# Substitutions in a nanobody directed at a VapC ribonuclease

The target, a bacterial PIN domain ribonuclease of the VapC toxin family: MTENTFVDTNIFVYFRDSADESKQTIASECLSKLWENKTGYISTQVLNEYFVTVTKKIRIPLSTSDAWSDIEELEKWNPVNMNFDLLKTAYQAISTYSLSWWDALIIAAANVCGCKSILSEDFSTEKDYFGIKVINPFVS

The starting binder, a nanobody (VHH) of 113 residues: QVQLQESGGGLVQPGGSLRLSCAASGTIGMFPSLGWYRQAPGKERELVASIFGDVLTDYAESVEGRFTISRDNVKNTLYLQMNSLKPEDTAMYYCRDMDEDSWGQGTQVTVSS

Predicted complex (target, then binder):
């Protein structure tokens, strides 16, 4: 991927979680390209969701110290801070589209970053939100 | 800011095996792009194998099927398992953190009868 891409939490979780090697490999390929090209974007919401998921919800949890080390590395992606202006943008998104509040916040963060795409398992790949395309890398 | 130290080199007969280790002092990170390079006398340093994260590996054609790169996140260590060694594998082997452009000091591998 050479265009600016917002990366949803589940991509990082699959990258870290060896329980599904096929999805881990796909996530690794996506993240390798985004890291190399410096075109990947995230938010502090992604960091919060990542920490909880990898320490509490995956089959083989990470220690809190390993999860924090990951957060420190993800800081290098310059995460956008969730603020009131992002809440306003998310509200506009739910007024226009049928979205959960949490997905609307992802759309808002991707919009602020100038992203053309969102990489996520949880969104429809046929949908476009304010000109931002959602890509599920796990479907062919 | 990460320091790398190779070990495990030595003298081995053709067809033999060695396992190189690269210990890191400091955090390698969540998204490491790590590699083994080698430099034979009179030649330029060349990439032998690389790994991104834990699973995404790549190999030079000359070593594919014979060498295996891996890492142990707990021990903060990068490995190169070298099998079916040939005289042309004789070189100084270096590990590298490709994101930080950090190099180890190298470990010598000599394959001769």
């Amino acid at each position: 991927m050479t265009e600016n891409t917002f990366v949803d939490t589940n991509i990082f979780v699959y990258f870290r979680d060896s329980a599904d090697e096929s999805k881990q490999t796909i996530a690794s390929e996506c993240l390798s390209k985004l890291w190399e090209n410096k075109t990947g974007y995230i938010s502090t919401q992604v960091l919060n969701e990542y920490f909880v998921t990898v320490t509490k919800k995956i089959r083989i949890p990470l220690s809190t110290s390993d999860a924090w080390s990951d957060i420190e590395e993800l800081e290098k992606w310059n995460p956008v801070n969730m603020n009131f202006d992002l809440l306003k943008t998310a509200y506009q998104a739910i007024s226009t589209y049928s979205l959960s509040w949490w997905d609307a916040l992802i759309i808002a963060a991707a919009n602020v970053c100038g992203c053309k795409s969102i990489l996520s398992e949880d969104f429809s790949t046929e949908k476009d939100y304010f000109g931002i395309k959602v890509i599920n890398p796990f479907v062919s | 800011q990460v320091q790398l130290q190779e070990s495990g080199g030595g003298l081995v007969q053709p067809g033999g095996s060695l396992r190189l280790s690269c210990a890191a002092s400091g955090t390698i990170g969540m998204f490491p792009s790590l590699g083994w390079y080698r430099q034979a006398p009179g030649k330029e340093r060349e990439l032998v194998a690389s790994i991104f994260g834990d699973v995404l590996t790549d190999y030079a054609e000359s070593v594919e099927g014979r060498f295996t790169i891996s890492r142990d996140n707990v021990k903060n260590t990068l490995y190169l398992q070298m099998n079916s060694l040939k005289p042309e594998d004789t070189a100084m082997y270096y590990c590298r953190d490709m994101d930080e452009d950090s190099w180890g000091q190298g470990t010598q591998v000599t394959v001769s009868s």

The site considered here is a helical surface of the target, with aromatic and aliphatic residues (F12, F15, L31, W35, Y50, L74, W77) among polar and charged ones (R16, Q24, T25, S28, E29, S32, S69, D70, E73). All structures and changes in binding come from computation, not from measurement. Residues are numbered sequentially along each chain, without an antibody numbering scheme. Each trial alters the best design so far, called the baseline, and is compared with it.

## The CDR1 and CDR2 loops

The first trial, G53R, puts a long cationic side chain in place of a CDR2 glycine. The starting design cannot be placed reliably on the target, so the glycine has no assignable contacts. The prediction is a probable impairment. The variant's placement is equally uncertain and offers no structural explanation.

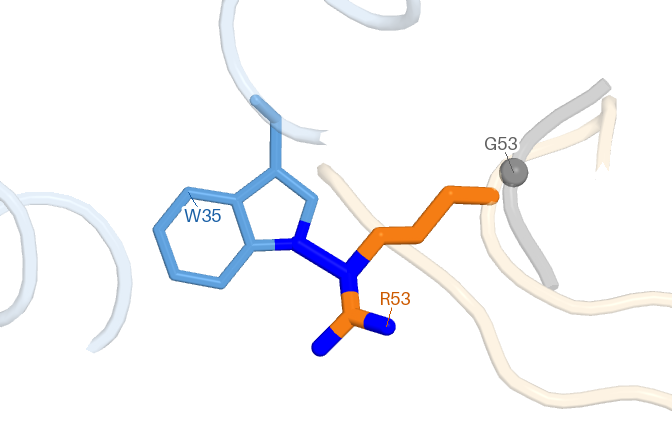
G53R near target W35, with the old binder laid onto the new pose; in close-ups the old side chain is gray, the new one orange and target residues blue. Only one of the repeated predictions is pictured each time, with dashes for its possible hydrogen bonds; the discussion ignores those that don't recur across predictions.

F31L exchanges a CDR1 phenylalanine, whose partners are likewise unknown, for a smaller aliphatic residue. The substitution is predicted to make the nanobody bind less well. No dependable pose emerges, so the loss cannot be traced to a particular contact.

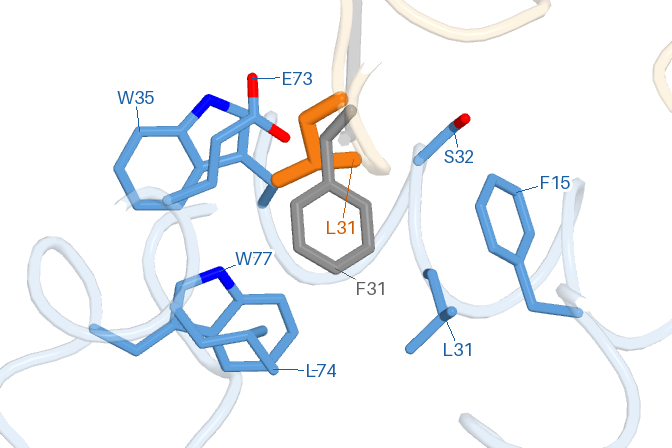
F31L with target F15, L31, S32, W35, E73, L74 and W77.

S33R lengthens another CDR1 residue that has no defined partners and gives it a positive charge. The mutant should bind more avidly than the baseline, according to the prediction, and is carried forward. R33 only grazes target S32 and E36. Attraction to the glutamate may help, although such faint contacts explain little.

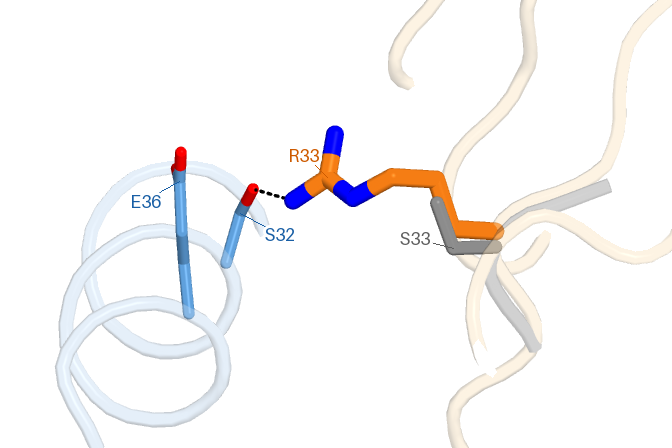
S33R with target S32 and E36.

P32S replaces the adjacent binder proline, which makes no persistent contact. The computed result is a probable improvement, and the serine joins the baseline. Binder S32 forms a backbone hydrogen bond with target E73, and its neighbors shift. Binder M30 gives up packing against Y50, D70 and E73 for packing against R16 and its own backbone hydrogen bond to E73, while binder F31 reaches D70. Proline lacks an amide hydrogen and restricts the backbone, so its removal plausibly lets the loop engage the glutamate.

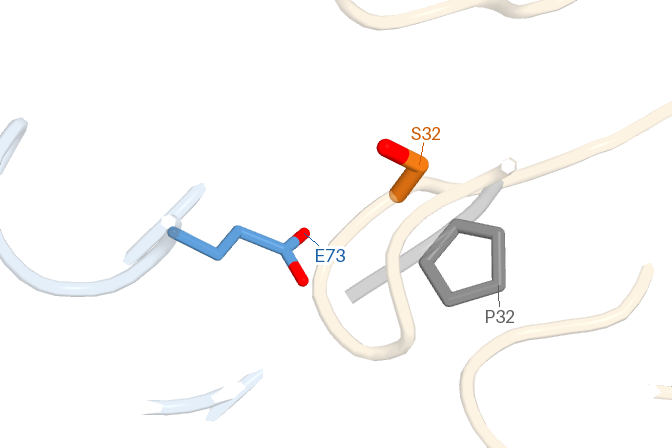
P32S with target E73.

## Contacts with target W35 and E73

In CDR3, D99N neutralizes an aspartate that both packs against target W35 and hydrogen-bonds to it. The modelled nanobody binds no differently, and the baseline stands. N99 keeps the packing but loses the hydrogen bond, which suggests that neither that bond nor the charge contributes much.

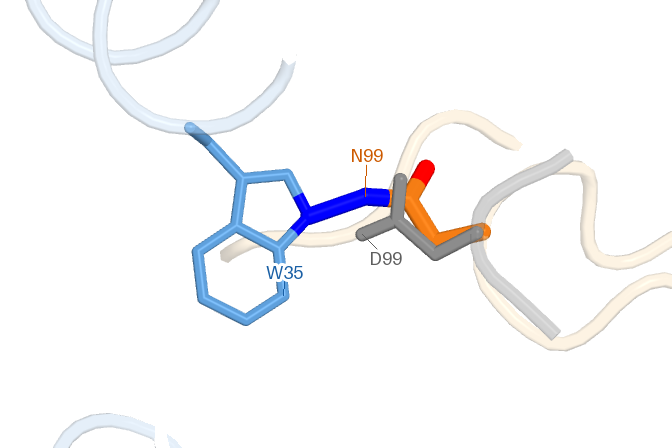
D99N with target W35.

S32T adds a methyl group to the binder serine that has a backbone hydrogen bond to target E73. This mutant is expected to bind much as the baseline does, and serine is retained. T32 also hydrogen-bonds to E73, so either small hydroxyl residue appears to serve.

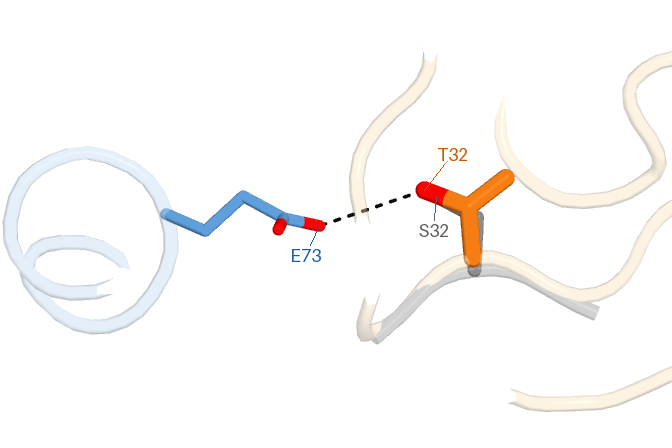
S32T with target E73.

F31W enlarges a binder ring that now lies against target F12, F15, W35, D70, E73 and L74, with backbone hydrogen bonds to W35 and E73. The prediction is a large impairment. Tryptophan keeps both bonds and most of the packing, trading D70 for L31, so the contacts alone do not account for the loss. The indole may be too bulky for this largely hydrophobic pocket. Since leucine also fares worse, albeit in the starting design, the position seems to need the particular size and shape of phenylalanine.

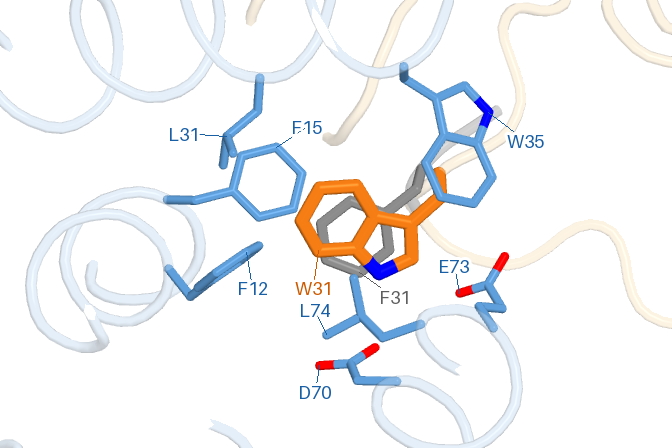
F31W with target F12, F15, L31, W35, D70, E73 and L74.

## CDR2 along the target helices

V55Y introduces a phenol ring where the binder's valine rests on target Q24 and T25. The substitution is predicted to weaken binding greatly. Y55 retains both contacts and adds a hydrogen bond to T25. Elsewhere, binder R33 comes to lie against W35 and binder M30 loses target F15. Accommodating the ring may disturb the fit of CDR1 by more than a hydrogen bond repays.

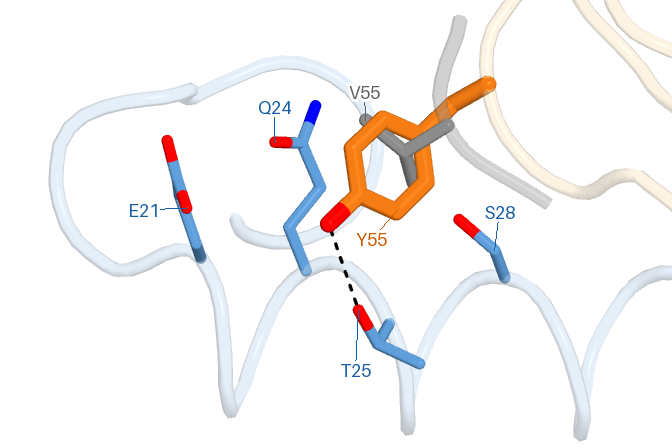
V55Y with target E21, Q24, T25 and S28.

L56H places a polar ring at the next binder position, where leucine lies against target S28 and E29. The mutant is expected to bind less avidly than the baseline. H56 keeps those partners and adds target S32, but binder M30 again parts from F15. Leucine may simply fit this stretch of helix better, despite the polarity of the residues it covers.

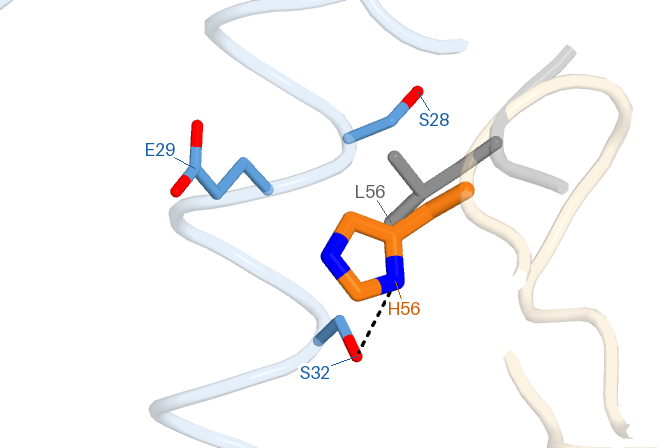
L56H with target S28, E29 and S32.

V55Q returns to the valine on target Q24 and T25 with a flexible amide. The computed outcome is a probable impairment. Q55 still packs against Q24, but exchanges packing on T25 for a hydrogen bond. Both replacements at this position gain that bond and fare worse, which implies that a compact nonpolar side chain is worth more here than a polar link.

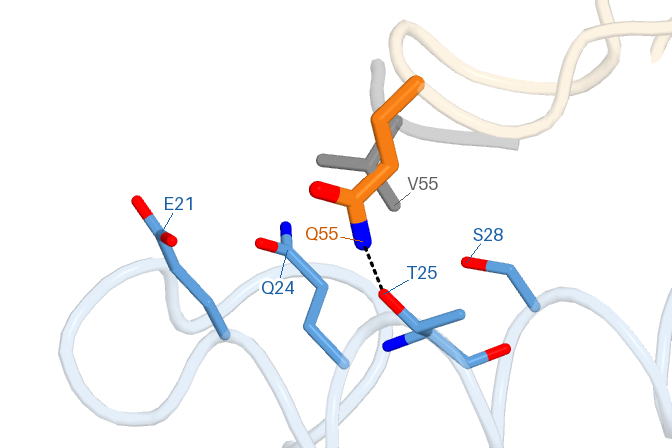
V55Q with target E21, Q24, T25 and S28.

G53W installs an indole at the binder glycine, which in this baseline just brushes target F15. In the model, the substitution weakens binding. W53 does pack against F15, but CDR1 rearranges. Binder M30 moves from R16 to D70 and E73, while binder F31 moves from D70 to W77 and loses its backbone hydrogen bond to E73. Taken with the earlier arginine, this suggests that the position has little room for a large side chain, or that the loop needs glycine's conformational freedom.

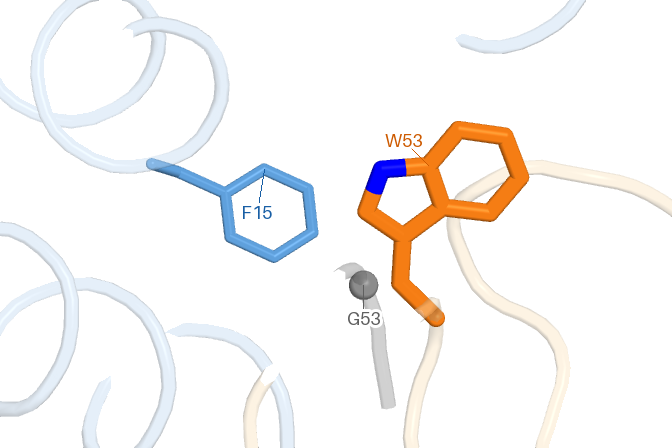
G53W with target F15.

## Further positions in CDR2 and CDR1

D58K reverses the charge of a CDR2 residue that has no lasting contact with the target. The mutant should bind about as the baseline does, by prediction, and is not adopted. K58 also stays clear of the target, the likely reason for the indifference. Binder R33 trades a hydrogen bond to target S32 for packing against E36, with no evident net effect.

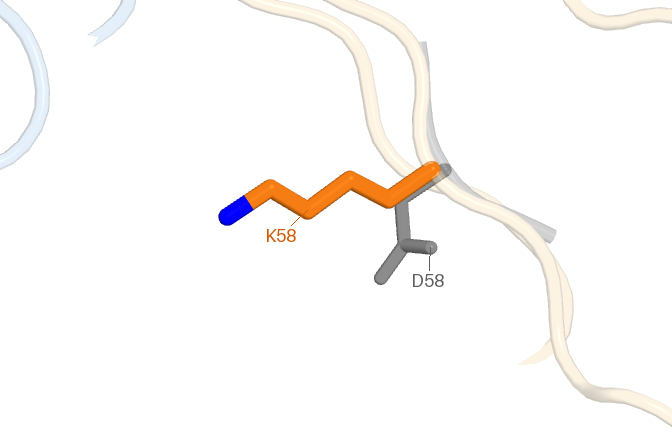
D58K, with no target residue close enough to be drawn.

D54Y replaces a CDR2 aspartate that makes only glancing contact with target R16 and Q24. The prediction is a probable improvement, and this variant becomes the baseline. Y54 packs against F15 and R16 and hydrogen-bonds to R16. Tyrosine suits such a pair, since its ring can cover both an aromatic neighbor and the arginine side chain while its hydroxyl remains available for bonding. Binder M30 shifts from R16 to packing against D70 and E73, losing its backbone bond to E73, and binder F31 shifts from D70 to W77. Much the same movement accompanies G53W, so the tyrosine's own contacts are the likelier source of the gain.

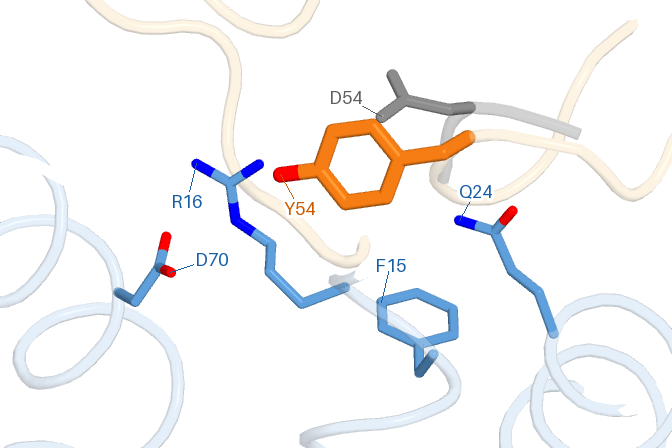
D54Y with target F15, R16, Q24 and D70.

D58K is then tried in the baseline containing Y54, where the aspartate still has no stable partner. Predicted binding is again essentially unchanged, and D58 stays. The lysine makes no steady contact, consistent with a position outside the interface.

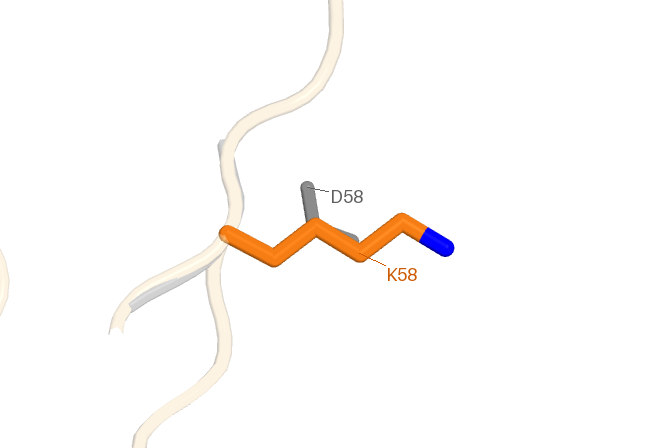
D58K in the Y54 background, with no target residue close enough to be drawn.

I28L alters the branching of a CDR1 side chain that does not consistently touch the target. The mutant is expected to bind about as well as the baseline, which is kept. L28 finds no steady partner either. Binder M30 regains its backbone hydrogen bond to target E73, apparently to little benefit.

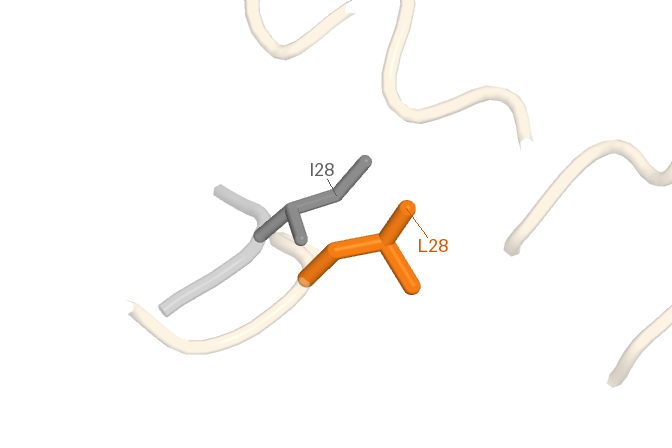
I28L, with no target residue close enough to be drawn.

## The interface as a whole

The best design carries P32S/S33R/D54Y: QVQLQESGGGLVQPGGSLRLSCAASGTIGMFSRLGWYRQAPGKERELVASIFGYVLTDYAESVEGRFTISRDNVKNTLYLQMNSLKPEDTAMYYCRDMDEDSWGQGTQVTVSS

It is predicted to bind far better than the starting nanobody, although its modelled interface is only moderately certain.

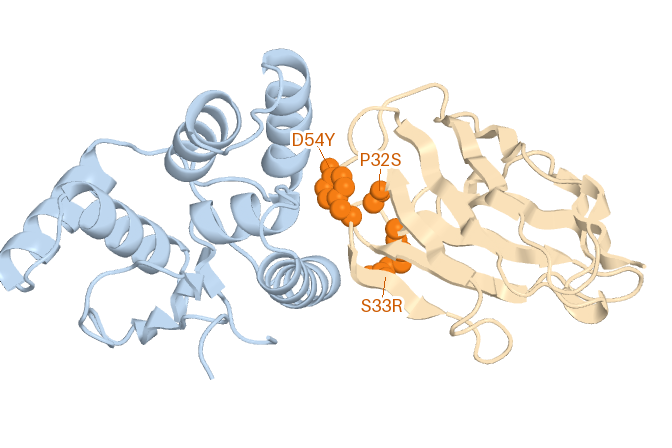
The whole final complex, with the target in pale blue, the binder in pale orange and the side chains that differ from the start as orange spheres.

The predictions favor a binder that covers the target's hydrophobic patch with well-fitted aromatic rings. Binder F31 lies against F12, F15, W35, E73, L74 and W77, and phenylalanine is preferred there to leucine or tryptophan. Binder F52 covers F15, L31, S32 and W35, and binder M30 lies on F15, D70 and E73, although neither is varied in these trials. Around this core, the models favor serine or threonine at binder position 32, arginine at 33 to hydrogen-bond with target S32, and tyrosine at 54 against target F15 and R16. Aliphatic residues are preferred at the edge, with binder V55 on Q24 and L56 on S28 and E29.

The choices to avoid, on these predictions, are proline at binder position 32, large side chains at 53, and bulkier or more polar residues at 55 and 56, even where they add a contact or a hydrogen bond. The substitutions tried at 28, 58 and 99 make little computed difference.